Engineer: This site asks a binder to cover greasy loop side chains while satisfying nearby backbone groups and charges of both signs. The target is tRNA1(Val) (adenine(37)-N6)-methyltransferase from Chitinophagaceae.

Target sequence: MSNSYFRFKQFTVHQEKCAMKVSTDACIQGAWTDIPAGCDRVLDIGTGTGLLALMMAHKADVLVDALEIDEAACLQARENVAMSDRADKVRVLHVNARAYRGVTKYDLIITNPPFFNNSLLGETPQRNTARHTVTLSYTELFITIKENITDHGLVSILLPVDEFTRWQKLLDENNWQVIRKLNVHPSVGRSANRIVAMCSAGVGRQTITEELYIRKEGNVYTQEFCKLMSPHYLNI

Starting minibinder, 79 residues: MLTDEEREVLRAMREFRREYRAEREENGDPRSPEQAEGDFQQDLLYFAYDNFPEELREIAYELVRYGFDEALEELEAEE

This is the structural model for those sequences.
């Protein structure tokens, strides 16, 4: 009963079959990510519960492909999609994103990766392979993105601040850029600990930087957090 | 059947959880239990990244991903 589901205004996410549960940071990513005008198709890499895929399908009239390598999580995401009123818009694929090449390209790719680069997995082939084979390196993730995105497509990615530095370096090395980012602070007076970024191919554009503070004095939500999340959260 | 490394990691993560929960209880928490649990899981993962050397971070990741509460129960049963 306890924490088996998360209810939003538009849909419910059951999560008992997923190792990683819904987080506020992922919800912020879904709410903050704008779907570009003319976007027809969205790719969600590592969908987990299906949260971001369902959020995208409710924000605009788009088709969403959602990739998940973990069988239990994939089943959970499919159940969440089937129970939603967007079952005809979201398709969950039980696939390894590392080699995924869609029949069509995507105008928006969204991903909230769990990224430890497990070097032991790459050097110790037969040990506990099921748990260690689900992790993508940033290089592998970037290759999948490049192979699946349209020429004008955008990428939404959520990362902790220190990992974002590594992602930024990878983008720079490949003539990609962060065009917009949101620094997420747990509260007023605290440094950002997460970044949501919109990225694209190309160079030379100034990054637009925004700030979001989740809580303020007295441990209550800020007005800007409530405004961002009110279309999605039931009781805010 | 916890290894020595798993015990070291779990003890540090248990202390993080204690402090995390005490702060929330003292100051109130506007989140539902579901939001709080998901956020804790994510914050615990990143605590491990910031506070452990590389070899222990992978252990921490597995513990968070495959059942942190269950692993703590094992630790406390041994203690």
């Amino acid at each position: 009963m306890s924490n088996s589901y998360f209810r939003f205004k538009q849909f419910t996410v059951h999560q008992e079959k997923c190792a990683m549960k819904v987080s506020t940071d992922a919800c912020i990513q879904g709410a903050w990510t704008d779907i570009p005008a003319g976007c027809d198709r969205v790719l969600d890499i590592g969908t987990g519960t299906g949260l971001l895929a369902l959020m995208m399908a409710h924000k605009a009239d788009v088709l969403v492909d959602a990739l998940e390598i973990d069988e239990a999580a994939c089943l959970q995401a499919r159940e969440n999609v089937a129970m939603s009123d967007r079952a005809d818009k979201v398709r969950v694929l039980h696939v390894n994103a590392r080699a995924y090449r869609g029949v069509t390209k995507y105008d928006l790719i969204i991903t909230n990766p769990p990224f430890f680069n497990n070097s032991l997995l790459g050097e110790t082939p037969q040990r506990n392979t099921a748990r260690h084979t689900v992790t993508l390196s940033y290089t592998e993730l970037f290759i999948t993105i490049k192979e699946n995105i349209t020429d004008h497509g955008l990428v939404s990615i959520l990362l902790p601040v220190d990992e974002f530095t590594r992602w930024q370096k990878l983008l720079d090395e490949n003539n990609w850029q962060v065009i917009r980012k949101l620094n997420v602070h747990p509260s007023v007076g605290r440094s950002a600990n997460r970044i949501v970024a919109m990225c694209s191919a190309g160079v030379g554009r100034q990054t637009i930087t925004e700030e979001l503070y989740i809580r303020k004095e007295g441990n209550v939500y800020t007005q800007e957090f409530c405004k961002l999340m009110s279309p999605h959260y039931l009781n805010i | 059947m916890l290894t020595d490394e798993e015990r070291e990691v779990l003890r540090a993560m248990r202390e993080f959880r204690r402090e995390y929960r005490a702060e929330r209880e003292e100051n109130g928490d506007p989140r539902s239990p579901e939001q709080a649990e998901g956020d804790f899981q994510q914050d615990l993962l990143y605590f491990a990244y910031d506070n452990f050397p590389e070899e222990l971070r992978e252990i921490a990741y597995e513990l968070v991903r495959y059942g942190f509460d269950e692993a703590l129960e094992e630790l406390e049963a041994e203690e």

Analyst: Every structure and binding change here is a computed prediction, not a measurement.

Engineer: Claim: the binder's Tyr49Phe mutant binds better than the starting baseline. Agree or disagree?

Analyst: Disagree; predicted binding is about equal, so the baseline stays. This helix 2 ring keeps touching target Glu163 and trades Phe116 for Pro114. Its hydroxyl seems dispensable here.

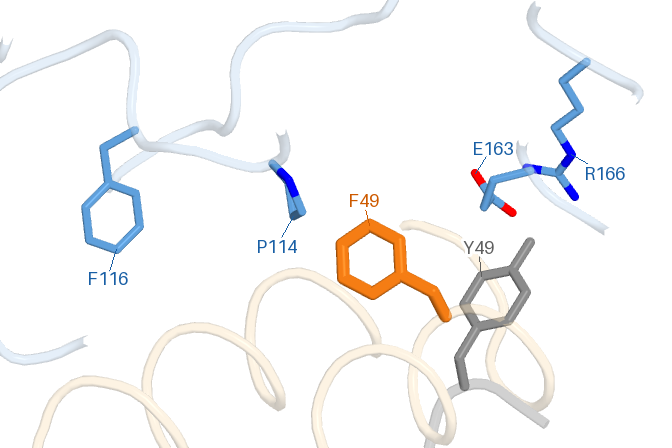
Tyr49Phe, with the old side chain gray, the new one orange, and target Pro114, Phe116 and Glu163 blue. Dashes in these pictures mark polar contacts in a single prediction; the discussion ignores those that don't recur across predictions.

Engineer: In which direction does Asn27Ser/Asp43Trp/Arg57Val/Tyr66Asp push binding?

Analyst: Sharply downward, as modelled. In the baseline, binder Asn27 touches target Asn219, Asp43 pairs with target Arg194, Arg57 lies near target Arg166, and Tyr66 meets target Arg131. The mutant cannot be placed reliably, so the cause is unresolved.

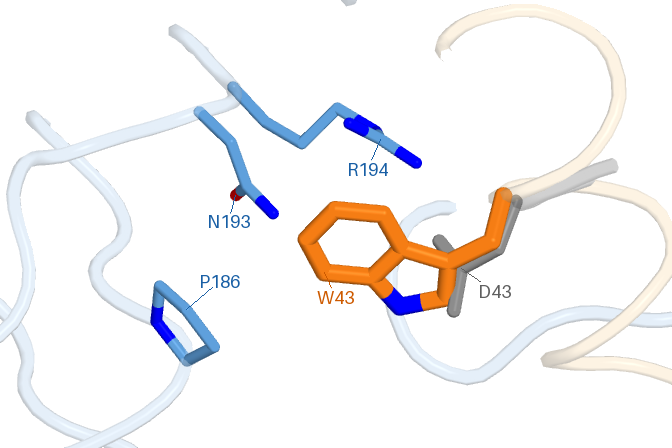
Asp43Trp laid onto the baseline pose, beside target Pro186, Asn193 and Arg194.

Engineer: Were the binder to carry Leu45Met, how would it fare?

Analyst: Likely on par with the baseline. On helix 2, leucine only grazes target Met20, whereas methionine rests against Met20 and Phe116 in a shifted pose. The added contact brings no predicted advantage.

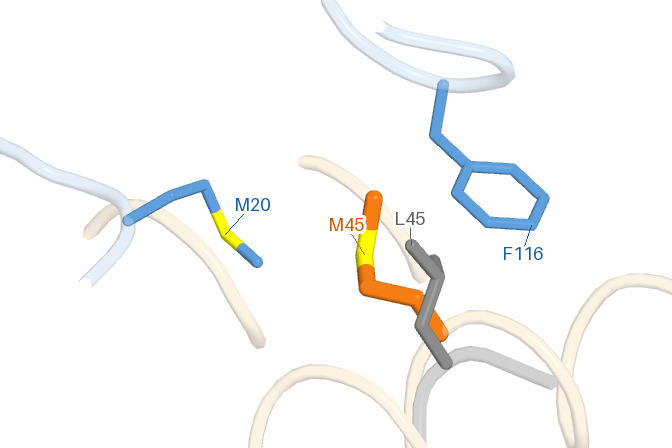
Leu45Met beside target Met20 and Phe116.

Engineer: Suppose Tyr46Ile were present. Would this be a poorer binder?

Analyst: No, it is predicted to be about as good. The helix 2 tyrosine lies against target Pro160 and Arg194; isoleucine keeps Arg194 and meets Phe115 and Asn193. A branched hydrophobe apparently can stand in for the ring, though the baseline keeps tyrosine.

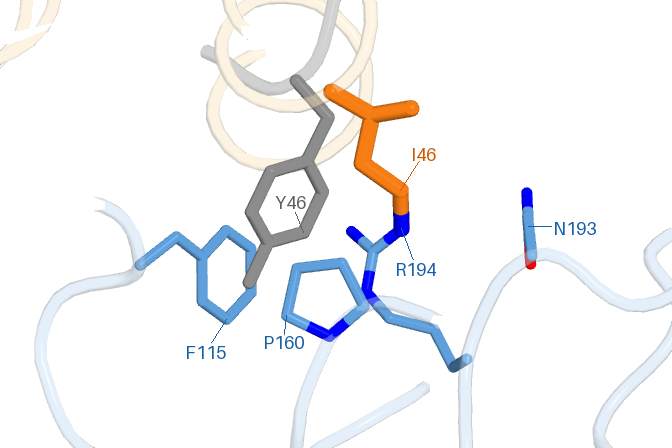
Tyr46Ile among target Phe115, Pro160, Asn193 and Arg194.

Engineer: If Pro30Leu/Glu34Ala/Asp43Gly/Tyr61Glu were the only difference, would binding remain the same?

Analyst: Yes, computed binding stays about level. Binder loop position 30 lets go of target Tyr221, and Gly43 cannot form the salt bridge to target Arg194. Binder Ala34 settles against target Asn3 and Phe6, which glutamate only brushes, while Glu61 keeps target Phe116 but loses Pro114. Gains may offset losses, and none of these substitutions is kept.

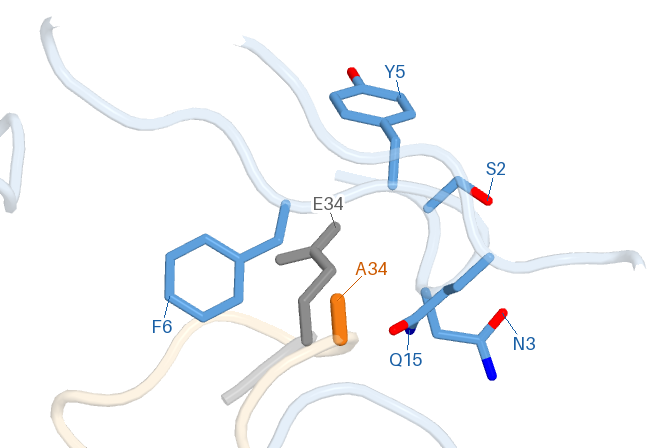
Glu34Ala near target Asn3, Tyr5 and Phe6.

Engineer: With Gly28Tyr/Asp39Ser, does the binder become less sticky?

Analyst: Yes, less sticky in the prediction. The backbone of binder loop residue Gly28 normally hydrogen-bonds to target Asn219, and Asp39 on helix 2 bonds to target Thr24, including its backbone. Either interaction could suffer, but there is no trustworthy mutant pose to show which.

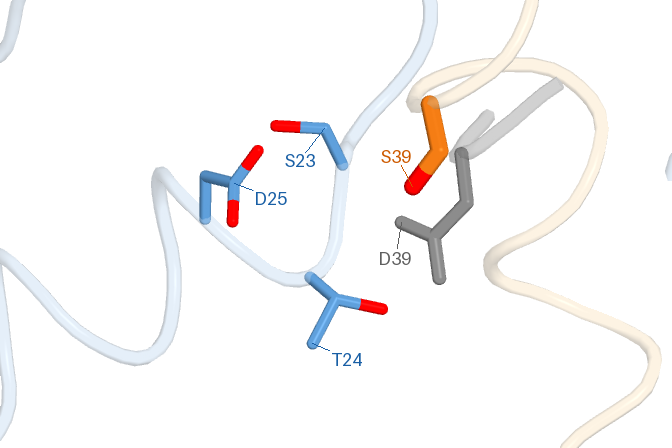
Asp39Ser beside target Ser23, Thr24 and Asp25.

Engineer: Claim: Gln41Phe improves on the baseline. Agree or disagree?

Analyst: Disagree; it is expected to bind worse. The helix 2 glutamine hydrogen-bonds to the backbone of target Ala19 and Lys21 and leans on Met20. Phenylalanine merely skims Met20 and Lys21, and its ring cannot replace those bonds, which probably explains the decline.

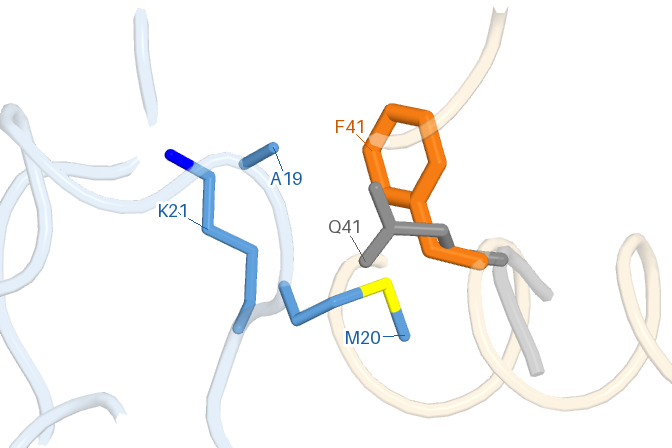
Gln41Phe facing target Ala19, Met20 and Lys21.

Engineer: Which way does Ala36Ile/Arg65Leu push binding?

Analyst: Upward in the prediction, making this the new baseline. On helix 3, Arg65 hardly reaches the target, whereas leucine nestles against target Ala19, Met20 and Phe116. The pose shifts, and binder Leu45 meets target Met20 and Phe115. Leucine plausibly suits this greasy patch better than a charge does. Binder position 36 has no stable contact before or after, but could contribute indirectly.

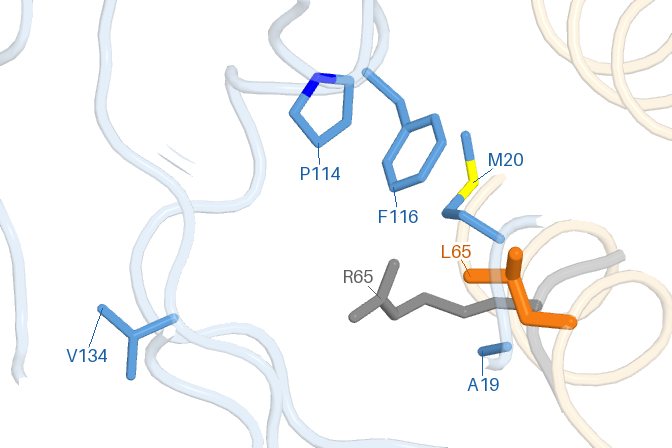
Arg65Leu near target Ala19, Met20 and Phe116.

Engineer: Were this baseline to carry Gln35Met/Leu65Ile, how would it fare?

Analyst: Likely worse. On helix 2, Met35 keeps glutamine's contact with target Phe6 and adds Val22, Ser23, Thr24 and Tyr233. Binder Ile65, however, retains only target Met20. Branching nearer the backbone may spoil its fit, although neither substitution is tested alone.

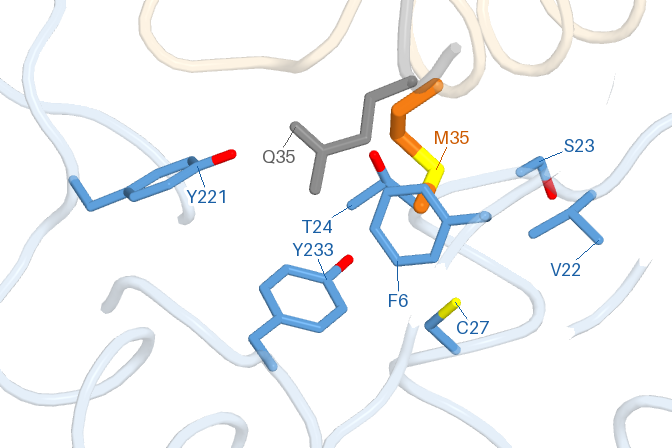
Gln35Met among target Phe6, Val22, Ser23, Thr24 and Tyr233.

Engineer: Suppose Glu23Gln/Pro30Leu/Tyr49Phe/Glu58Asp were present. Would binding be poorer?

Analyst: Yes, far poorer as modelled. The pose moves, and binder position 30 trades target Arg215, Asn219 and Tyr221 for Val220. Binder Phe49 lacks the hydrogen bond that tyrosine now makes to target Glu163, and the shorter Asp58 loses target Gly122. Binder position 23 still only grazes target Arg190. Substitutions tolerated earlier may cost more in this setting, but their effects cannot be separated.

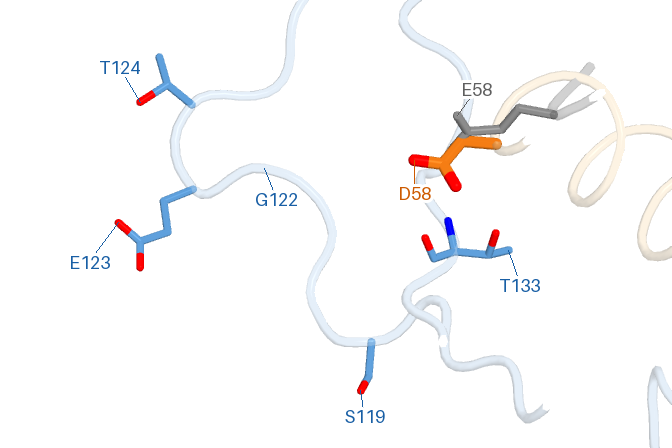
Glu58Asp near target Gly122 and Thr133.

Engineer: If Asp39Asn/Glu58Pro/Leu65Tyr/Glu74Arg were the only difference, would binding hold steady?

Analyst: No, predicted binding falls steeply, and no dependable pose emerges. The substitutions alter the binder's partner for target Thr24, enlarge the side chain facing target Met20, and put proline into helix 3. Any of these might hurt. Binder Glu74, on helix 4, has no lasting contact to lose.

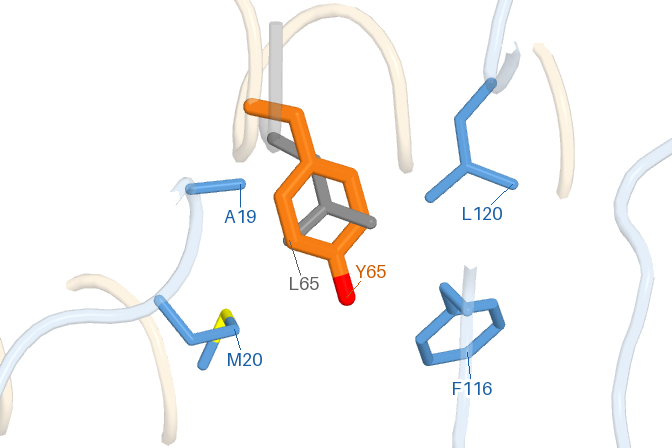
Leu65Tyr near target Ala19, Met20, Phe116 and Leu120.

Engineer: With Glu8Gln/Glu37Ala/Phe40Leu/Tyr49Lys, is the binder less sticky?

Analyst: No, it is predicted to be stickier and becomes the baseline. Binder Lys49 keeps tyrosine's packing against target Phe115 and Glu163 while forming salt bridges to Asp162 and Glu163. A long carbon chain with a positive tip seems well suited there. Binder positions 8, 37 and 40 make little or no contact before or after, but the gain belongs to the whole set.

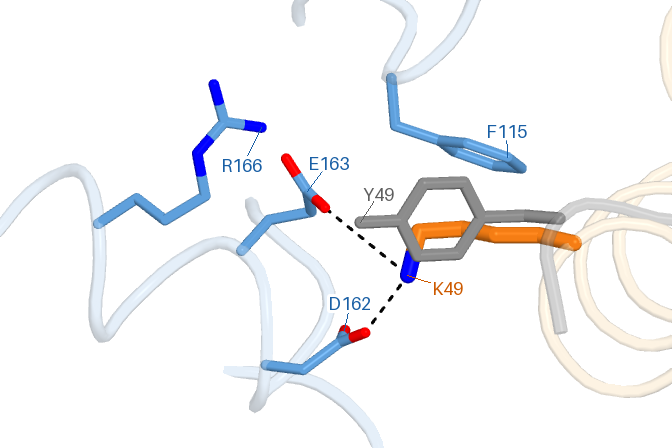
Tyr49Lys beside target Phe115, Asp162 and Glu163.

Engineer: Claim: Gly38Trp/Glu62Met binds better than this baseline. Agree or disagree?

Analyst: Disagree; computed binding is far worse. Gly38 on helix 2 sits just within reach of target Lys21, Val22 and Ser23, so tryptophan may have no room. Binder Glu62 only brushes target Leu120. Without a credible mutant pose, crowding remains a guess.

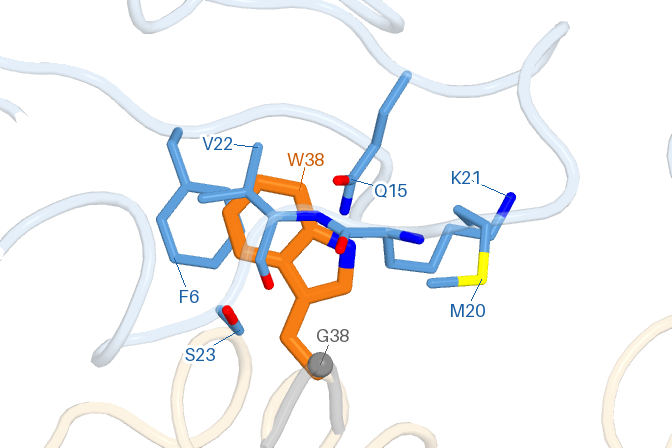
Gly38Trp laid onto the baseline pose, near target Lys21, Val22 and Ser23.

Engineer: In which direction does Pro30Gln/Gln42Tyr move binding?

Analyst: Downward, by prediction. Gln42 on helix 2 hydrogen-bonds to target Ser23 and Asp25; tyrosine instead lies against them and Arg194, bonding to Asn112. Binder position 30 loses target Asn219 but gains Val220 and a bond to the Tyr221 backbone. The new interactions apparently fail to repay those lost.

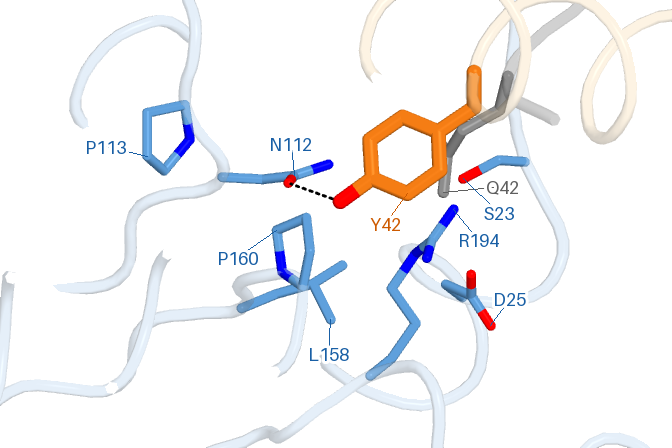
Gln42Tyr among target Ser23, Asp25, Asn112 and Arg194.

Engineer: Were the binder to carry Asp39Glu, how would it compare?

Analyst: Likely far worse than the baseline. Glutamate still hydrogen-bonds to target Thr24, but its packing moves to Ser23 and the pose shifts. Binder Pro30, Gln35 and Leu45 lose target Tyr221, Phe6 and Phe115, respectively. The extra methylene seems to preserve the local bonds at the expense of the wider fit.

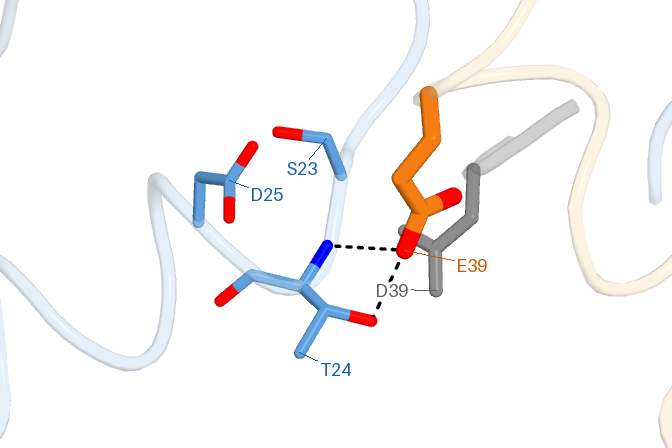
Asp39Glu beside target Ser23, Thr24 and Asp25.

Engineer: Suppose Arg24Ile were present. Would the binder be poorer?

Analyst: No, it is predicted to be better, and the substitution is carried forward. Neither side chain at this helix 1 position touches the target consistently. Binder Pro30 gains contact with target Val220, but direct contacts at position 24 do not explain the improvement.

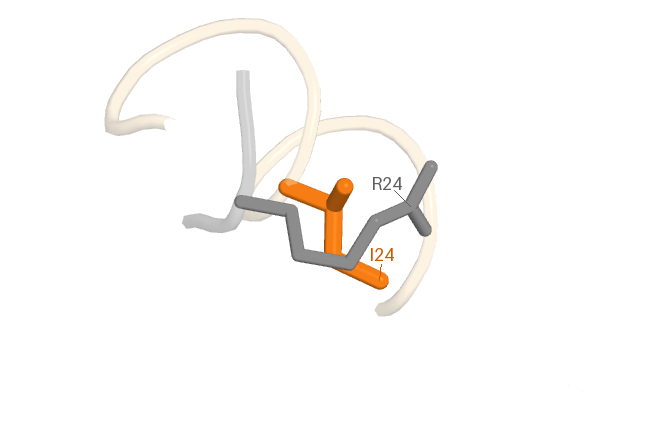
Arg24Ile, with no target residue close enough to draw.

Engineer: If Arg31Glu were the only difference, would binding remain the same?

Analyst: No, modelled binding drops greatly. The binder's loop arginine sits near target Arg215, a like charge, whereas glutamate forms a salt bridge with it and touches Tyr221. Yet binder Pro30 loses target Arg215 and Val220. Disturbing that loop's fit may outweigh the better charge pairing.

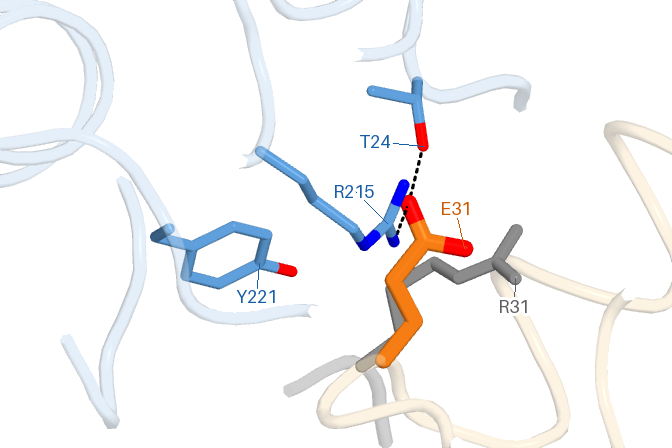
Arg31Glu near target Thr24, Arg215 and Tyr221.

Engineer: Which design is best overall?

Analyst: The one carrying Glu8Gln/Arg24Ile/Ala36Ile/Glu37Ala/Phe40Leu/Tyr49Lys/Arg65Leu. It is predicted to bind far better than the start, with a confidently modelled interface.

Final sequence: MLTDEERQVLRAMREFRREYRAEIEENGDPRSPEQIAGDLQQDLLYFAKDNFPEELREIAYELVLYGFDEALEELEAEE

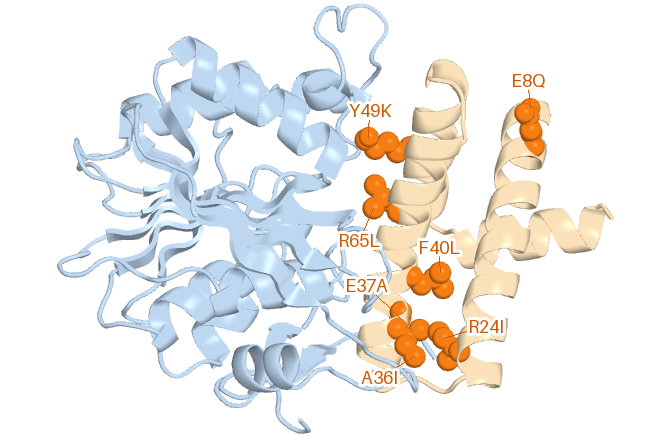
The final complex, with the target pale blue, the binder pale orange, and side chains that differ from the start as orange spheres.

Engineer: What does this target want from a binder?

Analyst: The predictions favor precisely sized polar groups on helix 2: Asp39 for target Thr24, Gln41 for the backbone of target Ala19 and Lys21, and probably Gln42 beside target Ser23. Around them, binder Leu45, Tyr46, Tyr61 and Leu65 cover the hydrophobic surface of target Met20, Phe115 and Phe116, with some latitude at positions 45 and 46 in the starting design. Binder Lys49 meets target Asp162 and Glu163, although it, like Leu65, earns its place only within a group. The binder's Gly28 and Pro30 hold the target loop around Asn219, and isoleucine is favored over arginine at binder position 24.

The predictions argue against lengthening Asp39, putting phenylalanine at 41 or making 31 a glutamate, and less certainly against bulk at 38 or isoleucine at 65. They favor a new contact or salt bridge only when the surrounding fit survives it.